User: A tryptophan flanked by two aspartates stands out on this target, a DUF3310 domain-containing protein from Bifidobacterium. What does the starting minibinder place against it?
Target sequence: MSMDPVNHPSHYTSDRFPFECIELTAHMDFCMGNMVKYVWRHLDKGKPVEDLEKARFYLNYELGYTDGRIVWAVSPDEYDKLGALADPSNHYDYQPFWSALFDWDVQALRNWLDQEIAQLEAQA
Starting binder: PSDEEILEAAKKIFEEIYKKVERGELEAQEGVAQGKAIVQAVLPLMESEELKKELNKARIAYTIRLASIAYYRMLEREGEKLQ

Co-folded model of the target and the binder:
């Protein structure tokens, strides 16, 4: 969605992401791309717990396939985008998840998903 | 040591680890973990918020360089599978 950039900044909200989800996930393998997609959208579709449970399913499937490690690579351009999301000074939504993914930190990814699901369930 | 000295020391260590990964002496994932551990160890010693941000930017740049190595190694493996 484009804005008139001549006289006004195009977007003021820092809560939204600076690119489309597919720009980040296009070259991830299927399980990792789907995990990211469900995290990306989980507050936008009305079923946030269900979406995070799907993200956790894909993470766990990937880990079963890779003997408990994340072994994936994306193009340098996509990794730059992930780095922007992971940088705490940019204040994007779900920053601890992006930081964990950027660092290939499996335990932090699992912890974030478990903690967010529990928090959303308690709030429901 | 001053916050500037901590930052410069961390950058030198990042470069040393990067070279080990580039030479195949260390896996990229281990290089990422070591960079994270360095930042976690030194951030509590720093007082300047500006220099803490610079350290974080330096680690992010370092991590992107490591990810590039992993990416091109993955491409080499995929090319070998097609032979």
């Amino acid at each position: 969605m484009s804005m008139d950039p001549v006289n006004h900044p195009s977007h003021y909200t820092s809560d939204r992401f600076p690119f489309e989800c597919i720009e980040l996930t296009a070259h991830m393998d299927f399980c990792m791309g789907n995990m990211v997609k469900y995290v990306w959208r989980h507050l936008d579709k009305g079923k946030p717990v269900e979406d995070l449970e799907k993200a956790r399913f894909y993470l766990n499937y990937e880990l079963g396939y890779t003997d408990g490690r994340i072994v994936w690579a994306v193009s340098p351009d996509e990794y730059d985008k992930l780095g922007a999301l992971a940088d705490p000074s940019n204040h994007y939504d779900y920053q601890p998840f992006w930081s964990a993914l950027f660092d290939w930190d499996v335990q932090a990814l699992r912890n974030w998903l478990d903690q967010e699901i529990a928090q959303l369930e308690a709030q429901a | 040591p001053s916050d500037e000295e901590i930052l410069e020391a961390a950058k030198k260590i990042f470069e040393e680890i990067y070279k080990k990964v580039e030479r195949g002496e260390l896996e990229a994932q281990e290089g990422v973990a070591q960079g994270k551990a360095i930042v976690q160890a030194v951030l509590p010693l720093m007082e300047s918020e500006e220099l803490k941000k610079e350290l974080n930017k330096a680690r992010i740049a370092y991590t992107i360089r490591l990810a590039s190595i992993a990416y091109y190694r993955m491409l080499e493996r995929e090319g070998e599978k097609l032979q």

Reply: In the model, the binder's A28, Q29 and V32 all lie against the target's W104. The neighbouring aspartates are paired with positive charges: binder R59 with D103, binder K36 with D105. Further along, binder I60, T63 and I64 cover the target's F102, A67 meets Y79, and Y71 spans A73 to P76. Everything here is computed: poses are predicted, and better or worse is judged from how those predicted interfaces score, not from a binding experiment. This design is the first baseline.

User: Start with K36F+K57Q+I60L. K36 and I60 both touch the target, and K57 sits near its D87. What happens?

Reply: The modelled interface deteriorates badly, so the baseline stays. K36 had a salt bridge with the target's D105, and I60 packed on D87 and F102. The variant has no dependable pose, so its new contacts can't be read. F36 carries no charge to pair with D105, which may contribute, but the three edits can't be separated.

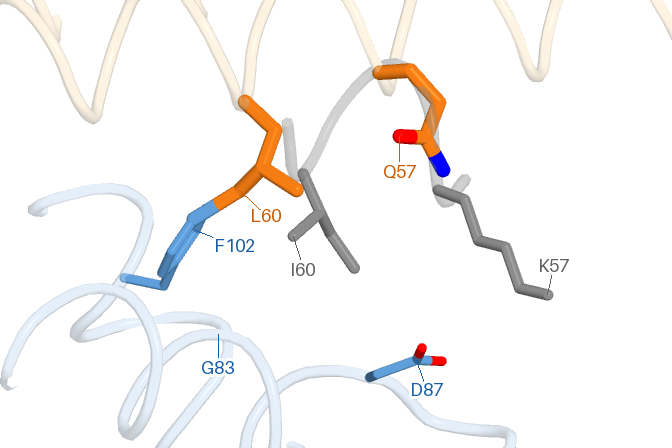
I60L and K57Q near the target's G83, D87 and F102, with the old side chains gray, the new ones orange and the target blue. Throughout, dashed lines are the polar contacts of just the one model drawn; some don't hold up in repeat predictions, and the text doesn't count them.

User: Next, A28M+A70K. Does more side chain near W104 help?

Reply: This variant is inferior by the score, and the baseline is unchanged. A28 rested on the target's W104, while A70 only grazed A73 and W104. The placement of M28 and K70 is too uncertain to interpret. Both are much longer than alanine, so crowding is a plausible cause, though not a demonstrated one.

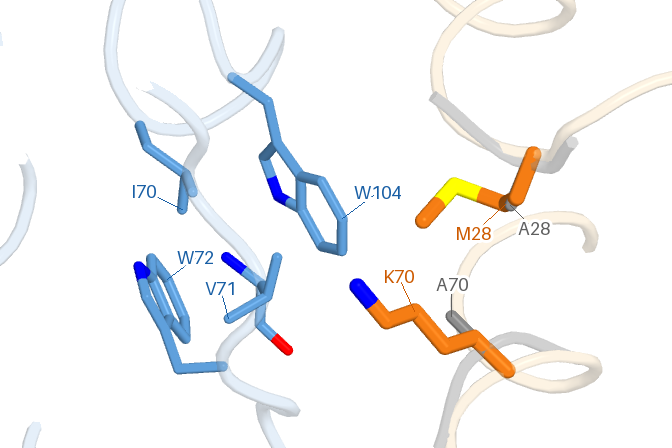
A70K and A28M beside the target's I70, V71, W72 and W104.

User: Now I64K+S68Y+R73Q, all on helix 3. I64 covers F102, S68 is at the edge of P76, and R73 has no steady contact.

Reply: It outperforms the baseline in silico and replaces it. K64 still covers the target's F102 and also reaches Y79. Y68 packs on P76 and hydrogen-bonds to D80, where S68 made only slight contact. I60 loses D87, and Q73 touches nothing steadily. Tyrosine offers both an aromatic ring and a polar hydroxyl, which probably suits a proline beside an aspartate, but the gain belongs to the set.

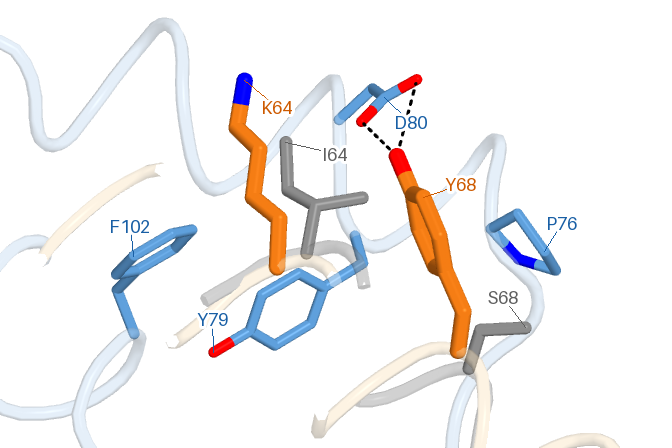
I64K and S68Y facing the target's P76, Y79, D80 and F102.

User: On that new baseline, try E27I+K53E. Neither original residue has a steady target contact.

Reply: The variant comes out ahead in the prediction and becomes the baseline. I27, in a binder loop, now packs on the target's R69; E53 still contacts nothing. Isoleucine can lie against the carbon-rich stretch of an arginine side chain, a likely reason for the new contact. Whether K53E adds anything isn't shown.

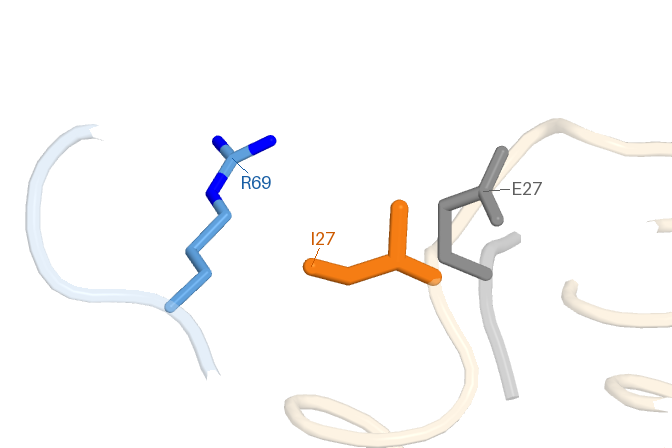
E27I beside the target's R69.

User: What about F14L+Y68N+Y71S? That replaces two tyrosines at the interface, plus F14, which is away from the target.

Reply: It ranks far lower, so the baseline holds. Y68 had packed on the target's P76 and Y79 and hydrogen-bonded to D80; N68 keeps none of that. Y71 had covered A73 through P76, whereas S71 has only a faint contact with A73. Binder Y72 also loses P76. Small polar side chains probably can't replace the tyrosines' aromatic surface, though F14L may matter too.

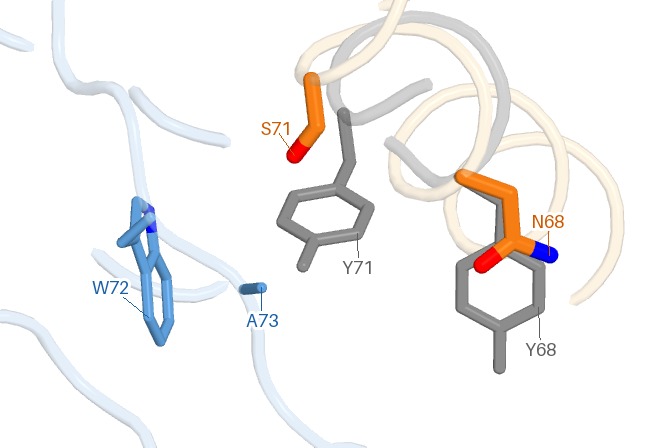
Y71S and Y68N near the target's W72 and A73.

User: Then E47S+K64I+R77K. Only K64 touches the target, at Y79 and F102.

Reply: The modelled interface becomes much worse, and the baseline stays. Yet I64 keeps both contacts, K57 gains a salt bridge with the target's D87, and I60 packs on D87 again. S47 and K77 touch nothing steadily, as before. The contacts don't explain this result.

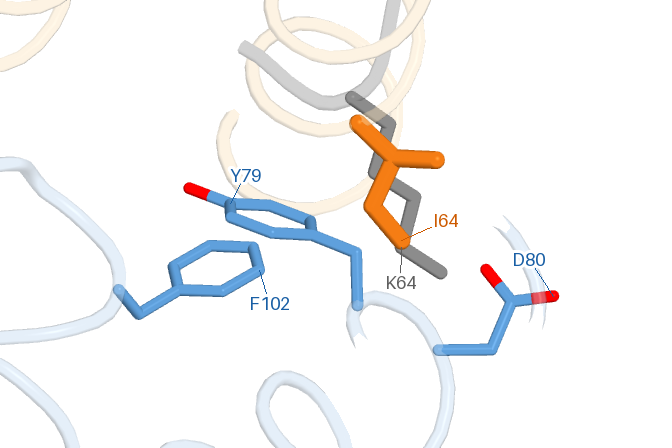
K64I near the target's Y79, D80 and F102.

User: Consider A28R+L66P+Y68F: a charge against W104, a proline within helix 3, and a tyrosine without its hydroxyl.

Reply: This one falls far behind in the prediction; the baseline is kept. No trustworthy pose emerges, so the fate of A28's packing on the target's W104, or Y68's contacts with P76, Y79 and D80, is unknown. Proline tends to disrupt helices, so P66 is a reasonable suspect, but the variant doesn't isolate it.

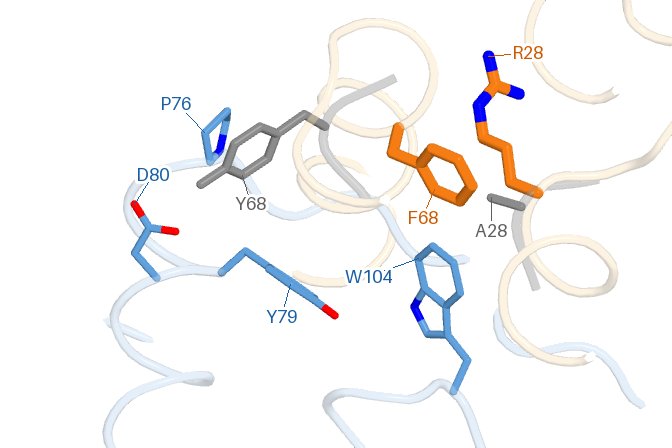
Y68F and A28R near the target's P76, Y79, D80 and W104.

User: And A28I+Y68H+Y71L?

Reply: It is heavily inferior by the score, leaving the baseline in place. The edits alter the residue on the target's W104 and both tyrosines along P76, and the model gives no reliable arrangement for the replacements. L71 is greasy but not aromatic, which may cost contact along A73 to P76. The blame can't be divided.

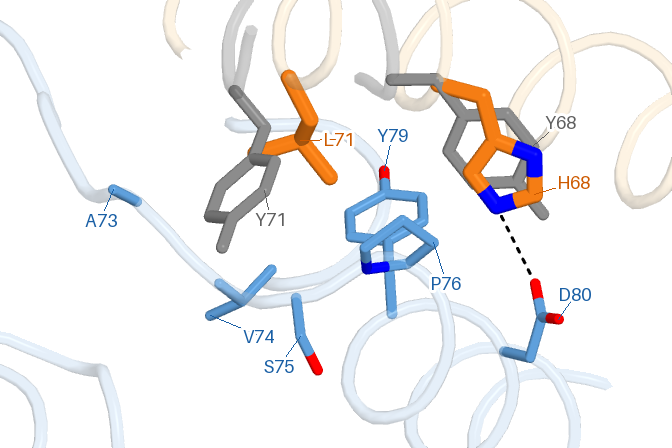
Y71L and Y68H near the target's A73, V74, S75, P76, Y79 and D80.

User: T63M+A67V+M74I alters three helix 3 contacts: T63 on F102, A67 on Y79 and M74 on A73. How does it fare?

Reply: It underperforms severely in silico, and the baseline remains. The predicted pose is too unsure to show where M63, V67 and I74 end up. M63 and V67 are bulkier than the residues they replace, so a tight fit against the target's rings may be disturbed. That remains a guess for a triple edit.

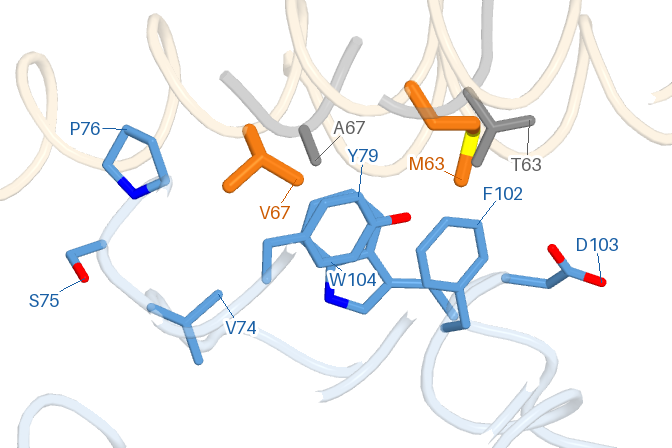
A67V and T63M near the target's V74, S75, P76, Y79, F102, D103 and W104.

User: Does L66I+Y68F+Y71N do any better with the tyrosine positions?

Reply: No, it ranks far below the baseline, which stands. F68 still packs on the target's P76 but loses Y79 and the hydrogen bond to D80. N71 packs on V74 and hydrogen-bonds to its backbone, but gives up A73, S75 and P76. I66 loses a slight touch on W104, and Y72 loses P76. K64 gains a salt bridge with D80, evidently not enough to compensate. Less aromatic and hydroxyl contact is the likeliest theme.

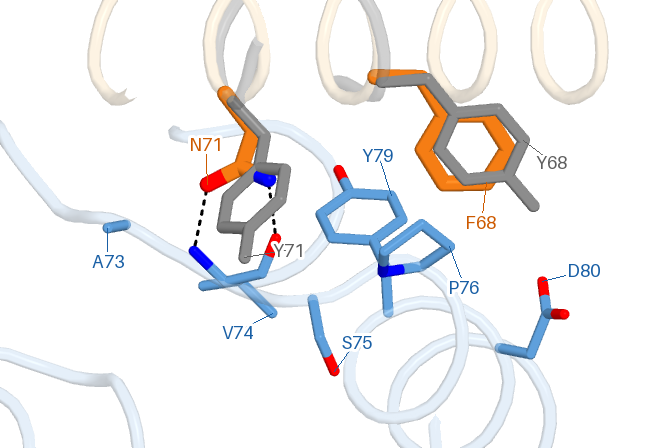
Y71N and Y68F near the target's A73, V74, S75, P76, Y79 and D80.

User: I27E+K64I+Y72K?

Reply: The modelled interface deteriorates strongly; the baseline doesn't move. E27 and K72 make no steady contact, so packing on the target's R69 and P76 disappears. I64 keeps F102 but not Y79, and A28 comes off W104. K57 and I60 both gain D87. Lost nonpolar packing probably outweighs those gains, with no single edit identifiable as the cause.

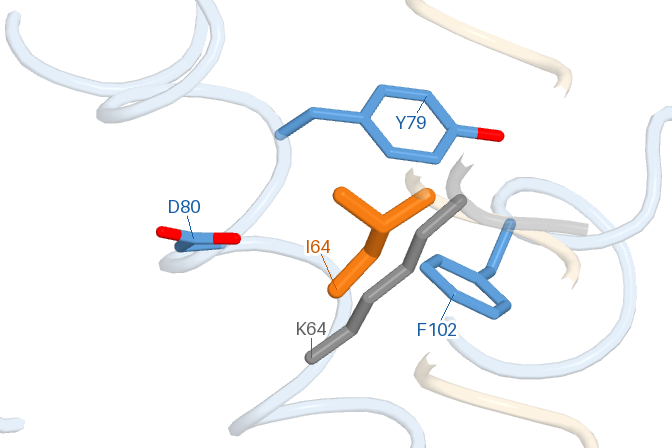
K64I near the target's Y79, D80 and F102.

User: K36L+I69M removes a charge that now pairs with both D103 and D105. I69 has no steady target contact. Is the charge essential?

Reply: Apparently not in this pairing: the variant scores about level with the baseline, which is retained. L36 only skims the target's D103 and D105, and M69 still contacts nothing. The salt bridges vanish without a clear predicted penalty. The contacts don't say why, and I69M could be masking a cost.

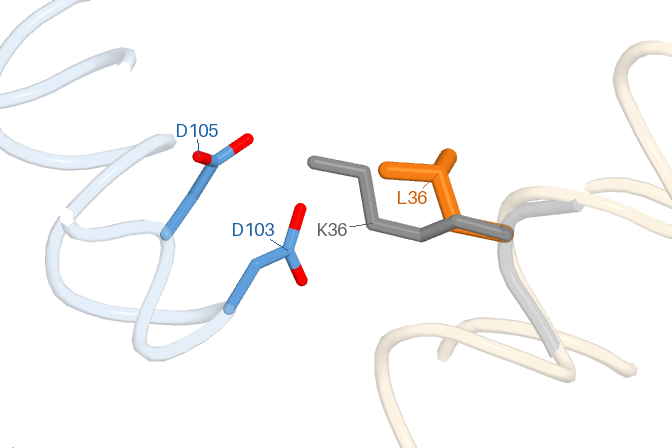
K36L beside the target's D103 and D105.

User: What if charge is reversed nearby, with K36N+R59E+Y71E?

Reply: It comes out far behind in the prediction, so the baseline continues. R59 had a salt bridge with the target's D103; E59 would bring a negative charge to a negative residue, and repulsion is a likely problem. The pose is not dependable enough to confirm that, and K36 and Y71 change at the same time.

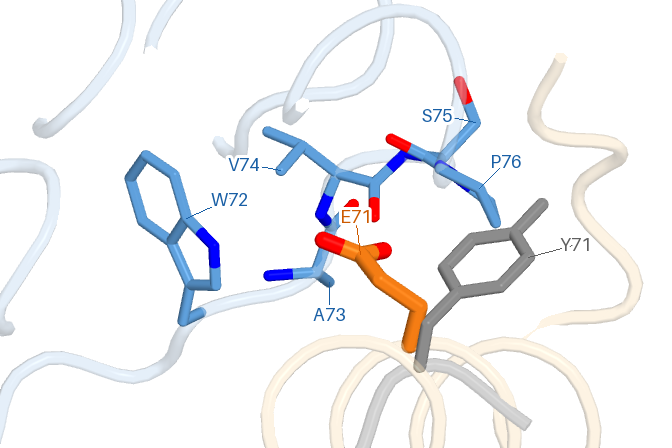
Y71E near the target's W72, A73, V74, S75 and P76.

User: A28L+L45Q+Y72E revisits the residue on W104 and drops an aromatic that packs on P76. L45 is away from the target.

Reply: This variant is superior by the score and becomes the new baseline. L28 packs on the target's W104, as A28 did, with a larger nonpolar side chain that may cover the ring better. E72 loses P76 and Q45 touches nothing, so Y72's packing seems dispensable in this combination. The improvement can't be assigned to A28L alone.

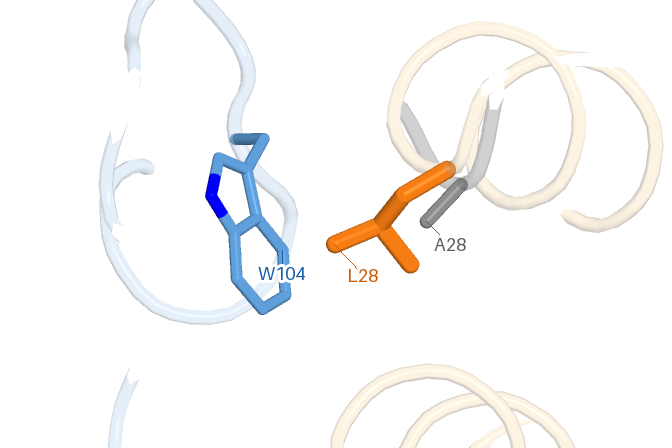
A28L against the target's W104.

User: From there, Q29R+A67G+Y71S?

Reply: It ranks drastically lower, and the baseline is kept. Q29 had packed on the target's W104, A67 on Y79 and W104, and Y71 on V74, S75 and P76. The replacements have no settled position. G67 has no side chain to pack and S71 has little, so lost surface is a fair inference for the group.

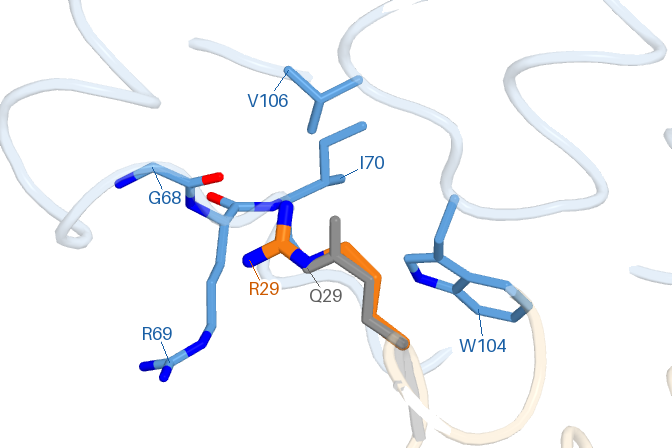
Q29R near the target's G68, R69, I70, W104 and V106.

User: E30R+V32S changes helix 2 only. E30 brushes R69, and V32 packs on D103.

Reply: The modelled interface worsens greatly, and the baseline remains. S32 swaps its packing for a hydrogen bond to the backbone of the target's D103, while R30 has no steady contact. Q29 shifts from W104 to I70, and Y68 loses its hydrogen bond to D80, although L66 gains W104 and K64 gains a salt bridge with D80. R30 also puts positive charge near R69, a possible source of repulsion.

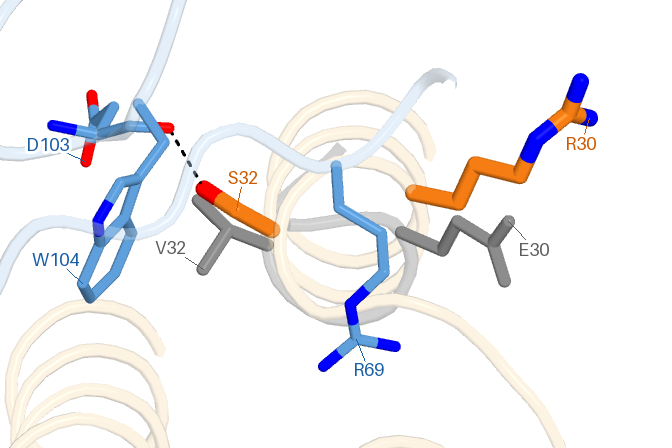
V32S and E30R near the target's R69, D103 and W104.

User: I27E+R59A?

Reply: It underperforms by a wide margin in silico; the baseline is unchanged. I27 had packed on the target's R69, and R59 had paired with D103. No firm pose shows what follows, but alanine can't form that salt bridge. Either edit, or both, could be responsible.

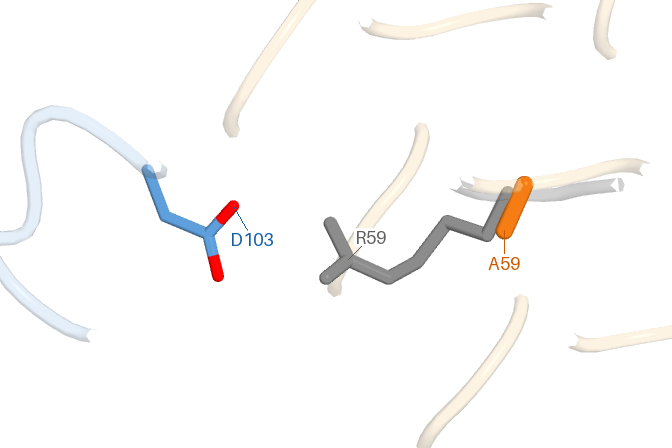
R59A beside the target's D103.

User: And Y68H+Y71L, without any edit at 28?

Reply: It is much inferior by the score, so the baseline stands. H68 keeps both its packing on the target's P76 and its hydrogen bond to D80. L71 holds V74 but loses S75 and P76, while I60 gains D87. The visible loss is therefore at 71, where leucine lacks tyrosine's ring, though H68 may still carry a hidden cost.

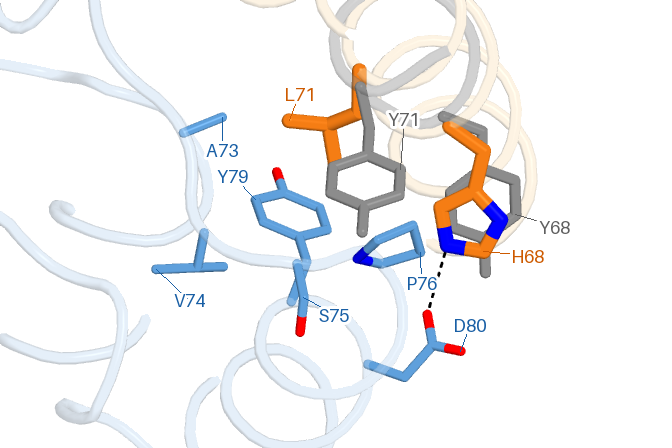
Y71L and Y68H near the target's A73, V74, S75, P76, Y79 and D80.

User: Which design is the overall best, then?

Reply: The one carrying A28L+L45Q+Y72E on top of the two earlier improvements. It ranks far higher than the start, with a confidently predicted interface. Real binding remains unknown.
Final binder: PSDEEILEAAKKIFEEIYKKVERGELILQEGVAQGKAIVQAVLPQMESEELKEELNKARIAYTKRLAYIAYEQMLEREGEKLQ

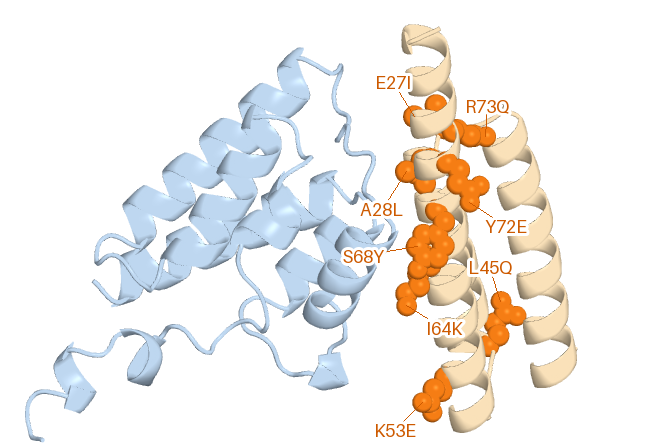
The whole final complex, with the target pale blue, the binder pale orange and the side chains that differ from the start as orange spheres.

User: So what does this target want from a binder?

Reply: The predictions favor these features, mostly learned from edits made together:

Against W104, keep nonpolar contact from position 28. Leucine appears in an improved variant; methionine, isoleucine and arginine appear only in worse ones.

Along A73 to P76, keep tyrosine at 71. Serine, leucine, asparagine and glutamate all accompany large losses. Tyrosine at 68 suits P76 and D80; asparagine, phenylalanine and histidine all occur in much weaker variants. Y72, by contrast, can apparently be given up.

Near D103, favor arginine at 59 and avoid glutamate or alanine. Valine at 32 looks preferable to serine. Lysine at 36 makes salt bridges, but leucine scores about the same in one pairing, so that charge looks helpful at most.

Around F102 and Y79, keep T63 and the small A67, since the larger or smaller replacements tried come with losses. Lysine at 64 is favored over isoleucine, for reasons the contacts leave unclear. Beside R69, choose isoleucine at 27 over glutamate.

Above all, avoid trading aromatic or nonpolar contact for small polar groups, and avoid placing negative charge against the aspartates.